The target was the bacterial large ribosomal subunit protein bL21.

Target sequence: MLAVIELGGNQFTVKVGDVIDVKKQDKEVNATITTQALLISDEEGKDTKVGTPTIGGSKVELKVLEQLKGEKVRVFKMKSKKRHMKNRGFRPHITKLEILSIA

Starting antibody Fv, with heavy (HC) and light (LC) chains each numbered sequentially: VH: EVQLVESGGGLVQPGGSLRLSCAASGFTLSNKSMHWVRQAPGKGLEWVAYIRANTGRIDYADSVKGRFTISADTSKNTAYLQMNSLRAEDTAVYYCAREYTVINSPAAGGFDYWGQGTLVTVSS VL: DIQMTQSPSSLSASVGDRVTITCRASQDKYASKAWYQQKPGKAPKLLIYSADKLQSGVPSRFSGSGSGTDFTLTISSLQPEDFATYYCQQQYGNRSTFGQGTKVEIK

Here is the predicted structure of the unmutated complex.
Amino acid sequence: MLAVIELGGNQFTVKVGDVIDVKKQDKEVNATITTQALLISDEEGKDTKVGTPTIGGSKVELKVLEQLKGEKVRVFKMKSKKRHMKNRGFRPHITKLEILSIA
Amino acid sequence: EVQLVESGGGLVQPGGSLRLSCAASGFTLSNKSMHWVRQAPGKGLEWVAYIRANTGRIDYADSVKGRFTISADTSKNTAYLQMNSLRAEDTAVYYCAREYTVINSPAAGGFDYWGQGTLVTVSS
Amino acid sequence: DIQMTQSPSSLSASVGDRVTITCRASQDKYASKAWYQQKPGKAPKLLIYSADKLQSGVPSRFSGSGSGTDFTLTISSLQPEDFATYYCQQQYGNRSTFGQGTKVEIK
Repeated sequence: MLAVIELGGNQFTVKVGDVIDVKKQDKEVNATITTQALLISDEEGKDTKVGTPTIGGSKVELKVLEQLKGEKVRVFKMKSKKRHMKNRGFRPHITKLEILSIA
Repeated sequence: EVQLVESGGGLVQPGGSLRLSCAASGFTLSNKSMHWVRQAPGKGLEWVAYIRANTGRIDYADSVKGRFTISADTSKNTAYLQMNSLRAEDTAVYYCAREYTVINSPAAGGFDYWGQGTLVTVSS
Repeated sequence: DIQMTQSPSSLSASVGDRVTITCRASQDKYASKAWYQQKPGKAPKLLIYSADKLQSGVPSRFSGSGSGTDFTLTISSLQPEDFATYYCQQQYGNRSTFGQGTKVEIK
């Protein structure tokens, strides 16, 4: 069984036991996230349910495995090559999640 | 009511093997993150192993990796710890514990239910 | 792996005293933090989860605080039944580390 879910503004096709990296979720490590699926299907595509936009009554549970700061990303304005202290870099916060169940 | 009951402890010689069982009741074991934690006599708690049977996810403490194998039998609602190549330092009370799921909260739980433990003694 | 240092290793106090136990992690991994009480011959009992949240059925004299690498358990007014060993815990991913314990003796 697989599902499509949306977290942090992105979609993910997942199965139970998958690990995904998403934009920051405001949960501590080992906390559970619950969301509805956009789509649920068997792996062969024979039995597919599609949400409008989500499937009512569906439940995908995820566990927070890790809260990570990503690699530093340098953000520059188009017309400036000078490094600024206010522009010390941006590290996107990544939340690592494990798919616990799809129902 | 939630209960966890360990069994299978006993006296074994160094290099020997034992299998511990953790029988669960009052919940479906495969839907929970389950742990083994041990405590040597007069010592503190040491985490040993993790399983979540429905995901197939398993992890071990470095001190036991390669010697211990955690598993579950979902039809019996039971987790197991197969302990091979036992050493004197493996002498401990072995607990199984359930990780708590906090509903409607950004918070994670600790281990809310523990068994009463089973004693493993590794001695000549 | 995260190392956990708990202090003190033991203490002796009178009924009614305020007791504070401190735990320090070697790294801040955003790990969830818990405290357990263990009495002789018994399994550990969860007291505090998520650093400062009281488990159901635990007396309100127990409280937790702290963030990052340092966190504490406080017993505001020690009672005779609080004689026990206390352990801190961090969970990181599917792994856990416990502190070495603090034995609390009642005078």

All structures and binding outcomes here came from computational prediction, not measurement.

Valine in place of HC Ser105, with glutamate in place of LC Gln91, reduced predicted binding. Ser105 had hydrogen-bonded through its backbone to target Lys27, and Gln91 had grazed target Val29 and Asn30. The variant could not be placed reliably, and the old contacts did not explain why.

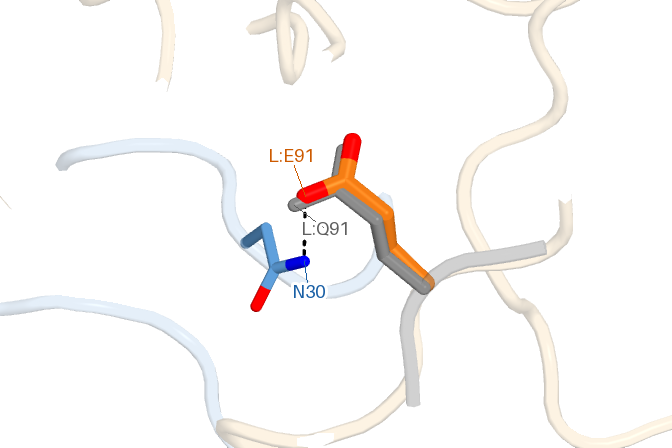
Glutamate in place of LC Gln91 near target Asn30, with the old side chain gray, the new one orange and target residues blue. These views use one predicted model apiece and draw its polar contacts as dashes; some don't hold up in repeat predictions, and the text doesn't count them.

Isoleucine in place of HC Arg57 and asparagine in place of LC Tyr30 gave a large predicted loss, with no dependable pose. Arg57 had hydrogen-bonded to the target Gly17 backbone and formed a salt bridge with target Glu98, neither possible for an isoleucine side chain. Tyr30 had rested against target Gln67, so either replacement could have mattered.

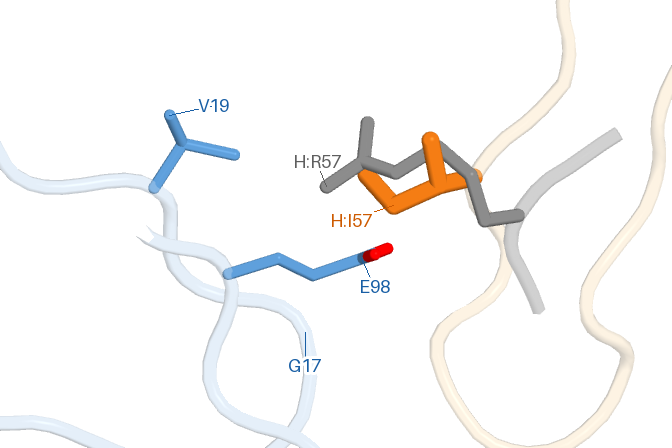
Isoleucine in place of HC Arg57, with target Gly17, Val19 and Glu98.

With arginine in place of HC Ala107 and tyrosines in place of LC Ser32 and LC Gly93, predicted binding was reduced. The antibody shifted pose. Gly93 had made backbone hydrogen bonds to target Asn30 and Leu65, whereas Tyr93 lay against target Leu2, Thr13 to Lys15, and Asp18. Tyr32 traded target Glu28 for a brush with Gln11, and Arg107 found no steady partner. The original site may have lacked room for so much bulk.

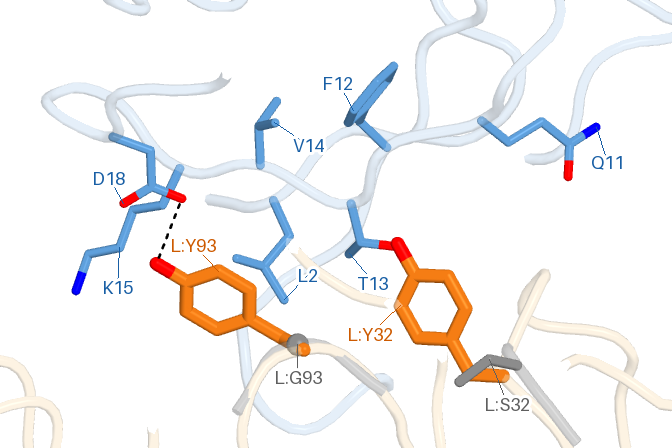
Tyrosines in place of LC Gly93 and LC Ser32 near target Leu2, Gln11 to Lys15, and Asp18, with the old binder laid onto the new pose.

Glutamines in place of HC Tyr50 and HC Ser105, plus glutamate in place of LC Tyr30, sharply reduced predicted binding. No trustworthy pose emerged. The variant removed one aromatic ring from beside target Lys63 and Glu98 and another from target Gln67, and altered the loop at target Lys27. These effects could not be separated.

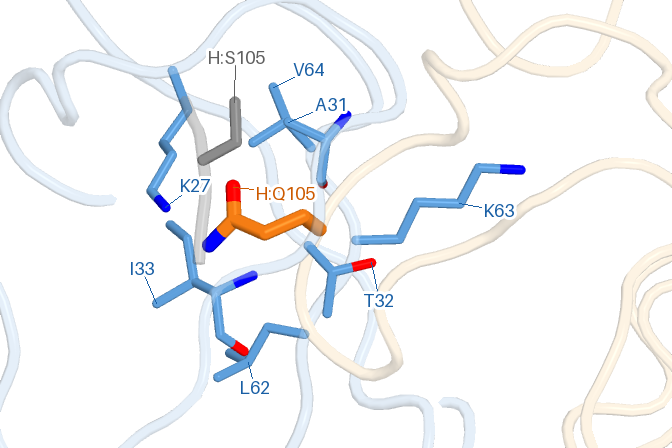
Glutamine in place of HC Ser105 near target Lys27, Ala31 and Thr32, laid onto the earlier pose.

Asparagine in place of HC Ala108 and glutamine in place of LC Ser50 brought a large predicted loss. Both original residues had hydrogen-bonded to target Glu28, with Ala108 using its backbone and also nestling against target Asn30 and Ala31. Longer side chains may have crowded this patch, though the pose was too uncertain to tell.

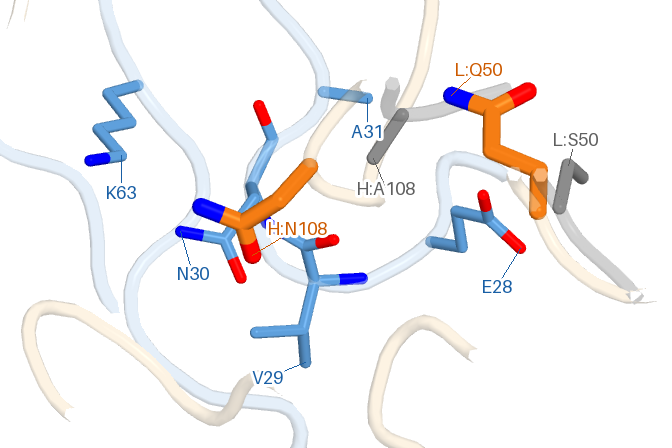
Asparagine in place of HC Ala108 and glutamine in place of LC Ser50 near target Glu28 to Ala31, laid onto the earlier pose.

Asparagine in place of HC Ser33, alongside serine in place of HC Arg57, reduced predicted binding and left the pose unresolved. Ser33 had only skimmed target Lys63. Losing the arginine's charge and reach toward target Glu98 and Gly17 was the likelier cause, although it was not tested alone.

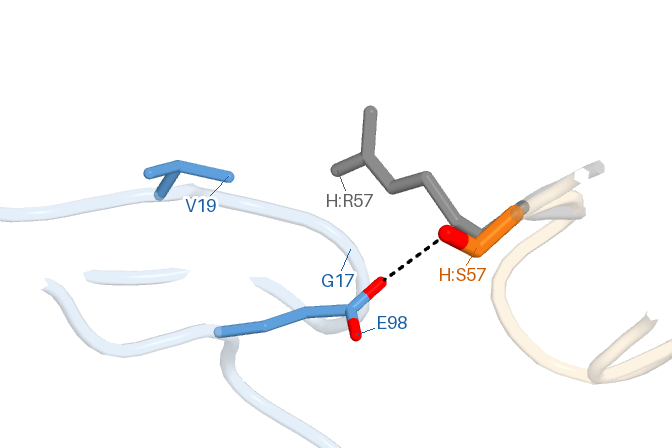
Serine in place of HC Arg57, with target Gly17, Val19 and Glu98.

Threonine in place of HC Ile103 and valine in place of LC Asn94 improved predicted binding, and this variant became the working design. Neither residue at HC 103 held a steady target contact. Val94 gave up the asparagine's hydrogen bond to target Lys63, but HC Ser33 gained one to that lysine, and LC Tyr92 settled against target Val29. The benefit may therefore have been indirect.

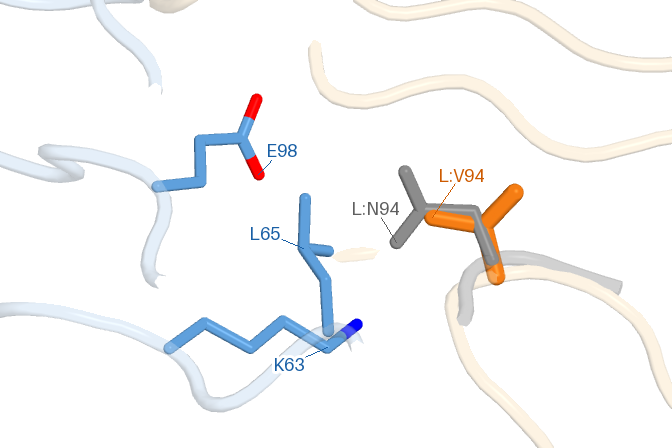
Valine in place of LC Asn94, with target Lys63, Leu65 and Glu98.

Aspartate in place of HC Ser33, alanine in place of LC Ser50 and threonine in place of LC Tyr92 greatly reduced predicted binding, leaving no reliable pose. The original residues had hydrogen-bonded to target Lys63, Glu28 and Glu66, respectively, and Tyr92 had also covered target Val29. Aspartate could in principle pair with the lysine, but any such benefit may have been outweighed by the lost hydroxyl and ring.

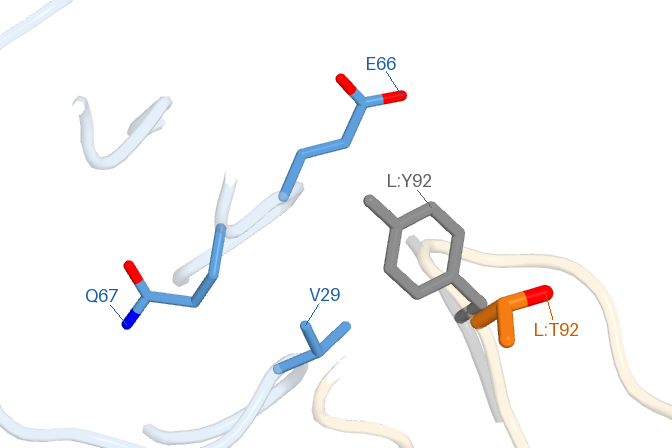
Threonine in place of LC Tyr92, with target Val29, Glu66 and Gln67.

Prolines in place of HC Arg52 and LC Lys29 produced a large predicted loss. Arg52 had lain against target Leu100, while Lys29 had only glanced off target Val29. The complex could not be modelled with confidence. Beyond removing the arginine contact, proline's constrained backbone may have distorted either loop.

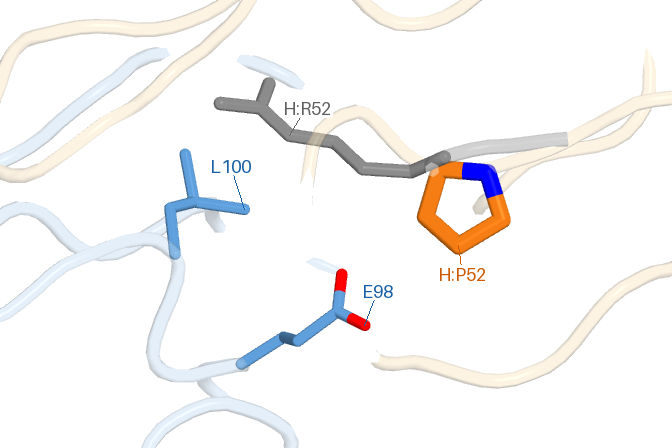
Proline in place of HC Arg52 near target Glu98 and Leu100, laid onto the earlier pose.

Threonine in place of LC Val94 gave a predicted gain and joined the working design. Valine had lightly touched target Asn30, Lys63 and Leu65. Threonine kept no steady contact, but HC Glu99 recovered a hydrogen bond to target Asn30. A hydroxyl on a valine-like shape may have suited these polar surroundings, though direct contacts did not explain the gain.

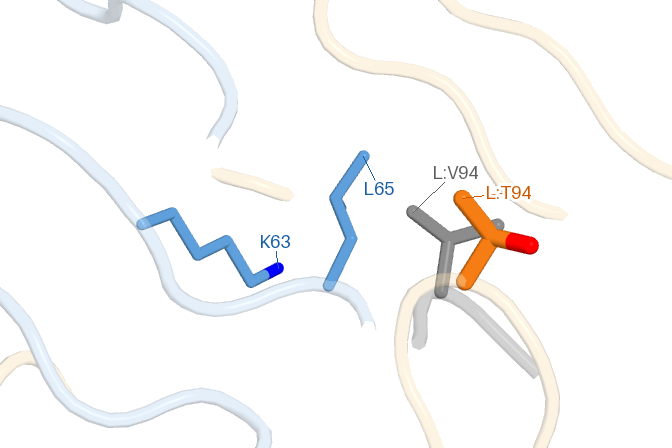
Threonine in place of LC Val94, with target Lys63 and Leu65.

With aspartate in place of LC Ser32 and asparagine in place of LC Gly93, predicted binding fell steeply. Asp32 put a negative charge close to target Glu28, probably a repulsive pairing. Asn93 leaned on target Leu65 but lacked the glycine's backbone hydrogen bond to target Asn30. LC Tyr92 gained a bond to target Glu66, yet three other pairings were lost: HC Arg57 with target Gly17, HC Glu99 with target Asn30, and LC Tyr30 with target His93.

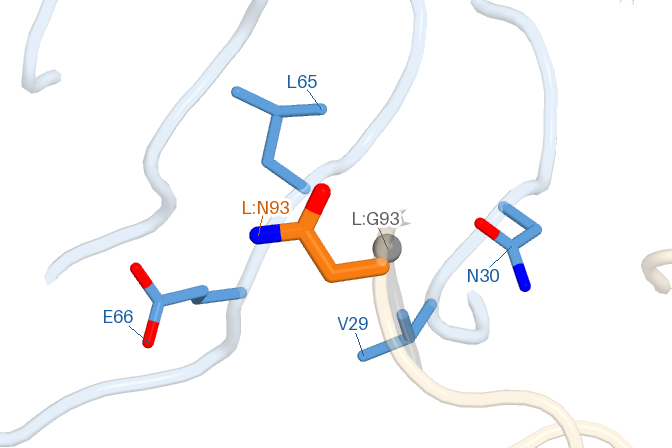
Asparagine in place of LC Gly93, with target Val29, Asn30, Leu65 and Glu66.

Glycines in place of HC Val102 and HC Ala108, with methionine in place of LC Gln91, left predicted binding essentially unchanged, and the working design stood. Gly108 kept the backbone bond to target Glu28 but lost alanine's packing, while Met91 remained as peripheral as glutamine. Gly102 gained a backbone bond to target Thr32, and LC Ser32 engaged target Glu28. These gains apparently balanced the losses, which included HC Pro106 against target Lys27 and LC Tyr92 against target Val29.

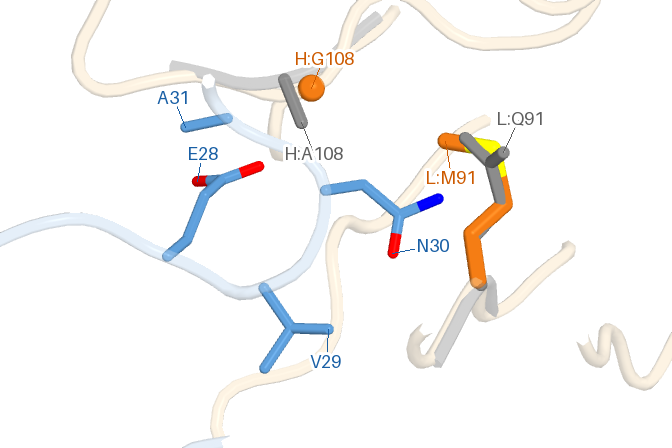
Glycine in place of HC Ala108 and methionine in place of LC Gln91, with target Glu28 to Ala31.

Tyrosine in place of HC Pro106, methionine in place of HC Ala107 and asparagine in place of HC Ala108 caused a large predicted loss. This stretch of CDR-H3 had hugged target Lys27 to Ala31, with Pro106 and Ala108 bonding to target Glu28 through their backbones. No credible pose remained, perhaps because the larger side chains prevented so close an approach.

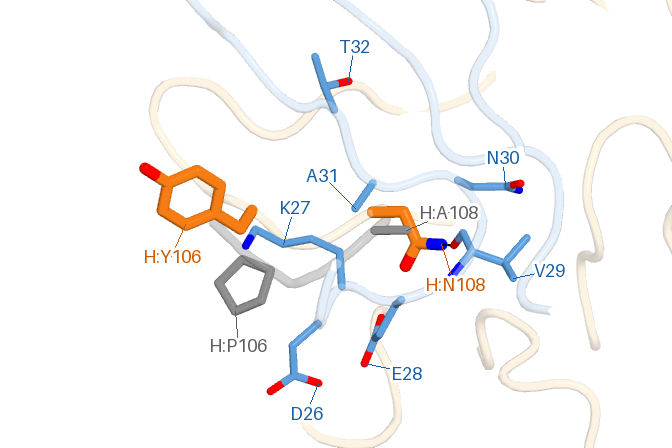
Asparagine in place of HC Ala108 and tyrosine in place of HC Pro106, with target Asp26 to Thr32.

Glutamate in place of HC Ser33, serine in place of HC Ala107 and tyrosine in place of LC Ala31 improved predicted binding. All three entered the working design. Glu33 turned a hydrogen bond with target Lys63 into a salt bridge, and Tyr31 packed against target Val29, which alanine had only grazed. Ser107 stayed marginal. LC Ser32 gained a hydrogen bond to target Glu28, while HC Tyr50 lost its bond to target Lys63 and LC Tyr92 its packing. The new charge pair and ring contact were both plausible contributors, but neither was isolated.

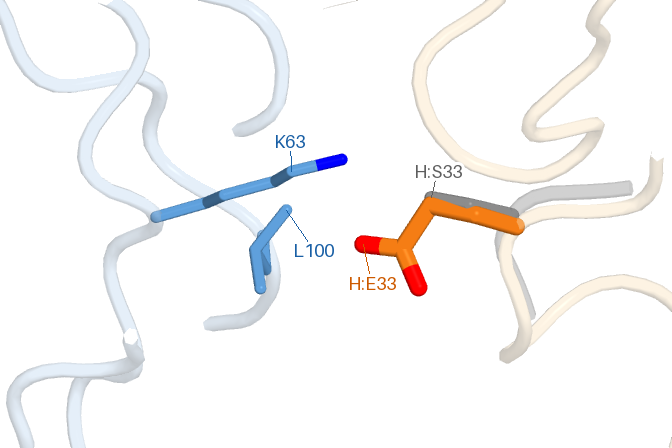
Glutamate in place of HC Ser33, with target Lys63 and Leu100.

Arginine in place of HC Ala108 was enough to reduce predicted binding severely and leave the pose uncertain. Alanine had fitted closely against target Glu28 and Asn30. Since glycine had been tolerated and both asparagine variants had fared badly, size probably mattered more here than a charge complementary to Glu28.

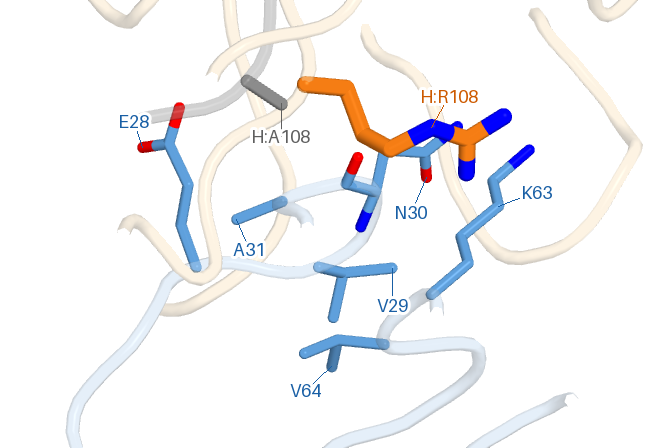
Arginine in place of HC Ala108 near target Glu28 to Ala31 and Lys63, laid onto the earlier pose.

Lysine in place of HC Arg52 and valine in place of HC Ser107 led to a large predicted loss, without a dependable pose. Lysine kept the charge but lacked arginine's flat guanidinium group, which may have helped it sit against target Leu100. Branched valine might also have crowded target Glu28 and Ala31, which serine had just touched.

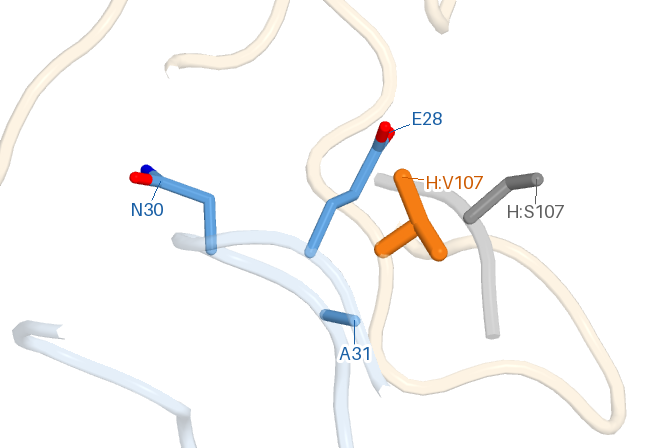
Valine in place of HC Ser107 near target Glu28, Asn30 and Ala31, laid onto the earlier pose.

Isoleucine in place of HC Arg52 greatly reduced predicted binding. The antibody could no longer be positioned with confidence. Although the arginine's partner, target Leu100, was hydrophobic, a shorter nonpolar side chain did not substitute for it.

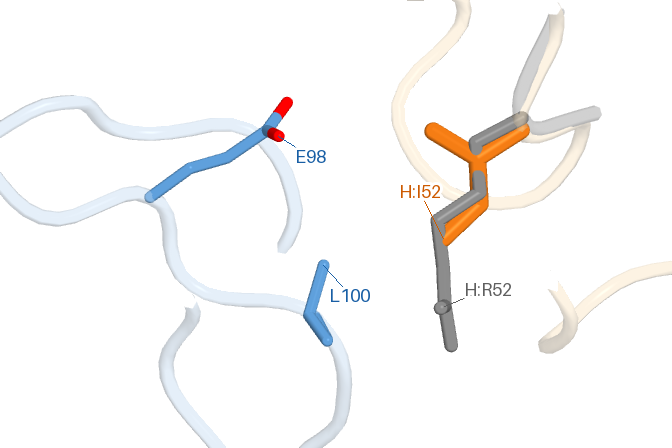
Isoleucine in place of HC Arg52, with target Glu98 and Leu100.

Leucine in place of HC Arg52 also gave a large predicted loss. It only brushed target Glu98 and Leu100, and LC Ser32 lost its packing against target Glu28. Together with the other replacements here, this suggested that arginine's length and shape mattered, possibly along with its charge near Glu98.

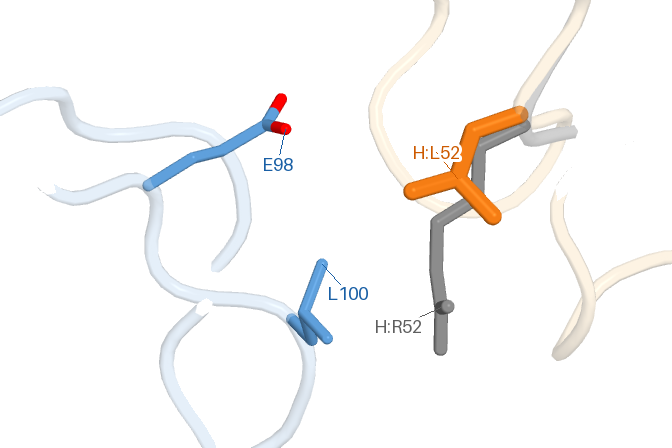
Leucine in place of HC Arg52, with target Glu98 and Leu100.

The best design carried HC Glu33, HC Thr103, HC Ser107, LC Tyr31 and LC Thr94. Its predicted binding was greatly improved over the start, and its interface was modelled with confidence.

Final sequence: VH: EVQLVESGGGLVQPGGSLRLSCAASGFTLSNKEMHWVRQAPGKGLEWVAYIRANTGRIDYADSVKGRFTISADTSKNTAYLQMNSLRAEDTAVYYCAREYTVTNSPSAGGFDYWGQGTLVTVSS VL: DIQMTQSPSSLSASVGDRVTITCRASQDKYYSKAWYQQKPGKAPKLLIYSADKLQSGVPSRFSGSGSGTDFTLTISSLQPEDFATYYCQQQYGTRSTFGQGTKVEIK

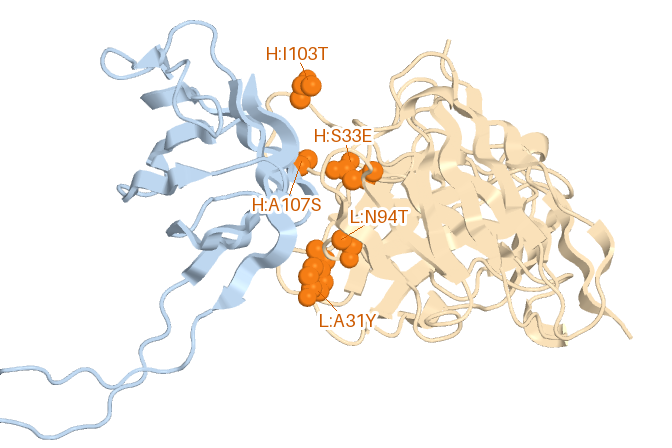
The final complex, with the target pale blue, the binder pale orange and side chains that differ from the start as orange spheres.

Overall, the predictions favored acidic residues at HC 33 and HC 99, both glutamates, pairing with target Lys63. They favored arginine at HC 52 against target Leu100 and at HC 57 reaching target Glu98 and Gly17, supported by HC Asn54 and Thr55. Along target Lys27 to Asn30, they favored compact residues that let the backbone form hydrogen bonds: HC Ser105, HC Pro106, alanine or possibly glycine at HC 108, and LC Gly93. Serines at LC 32 and LC 50 supplied hydrogen bonds to target Glu28, tyrosines at LC 30 and LC 31 covered target Gln67, His93 and Val29, and threonine was preferred to valine at LC 94.

The clearest things to avoid, each seen with a single replacement, were arginine at HC 108 and leucine or isoleucine at HC 52. Combined replacements also argued, less firmly, against removing HC Arg57, enlarging LC Gly93 or placing a negative charge beside target Glu28.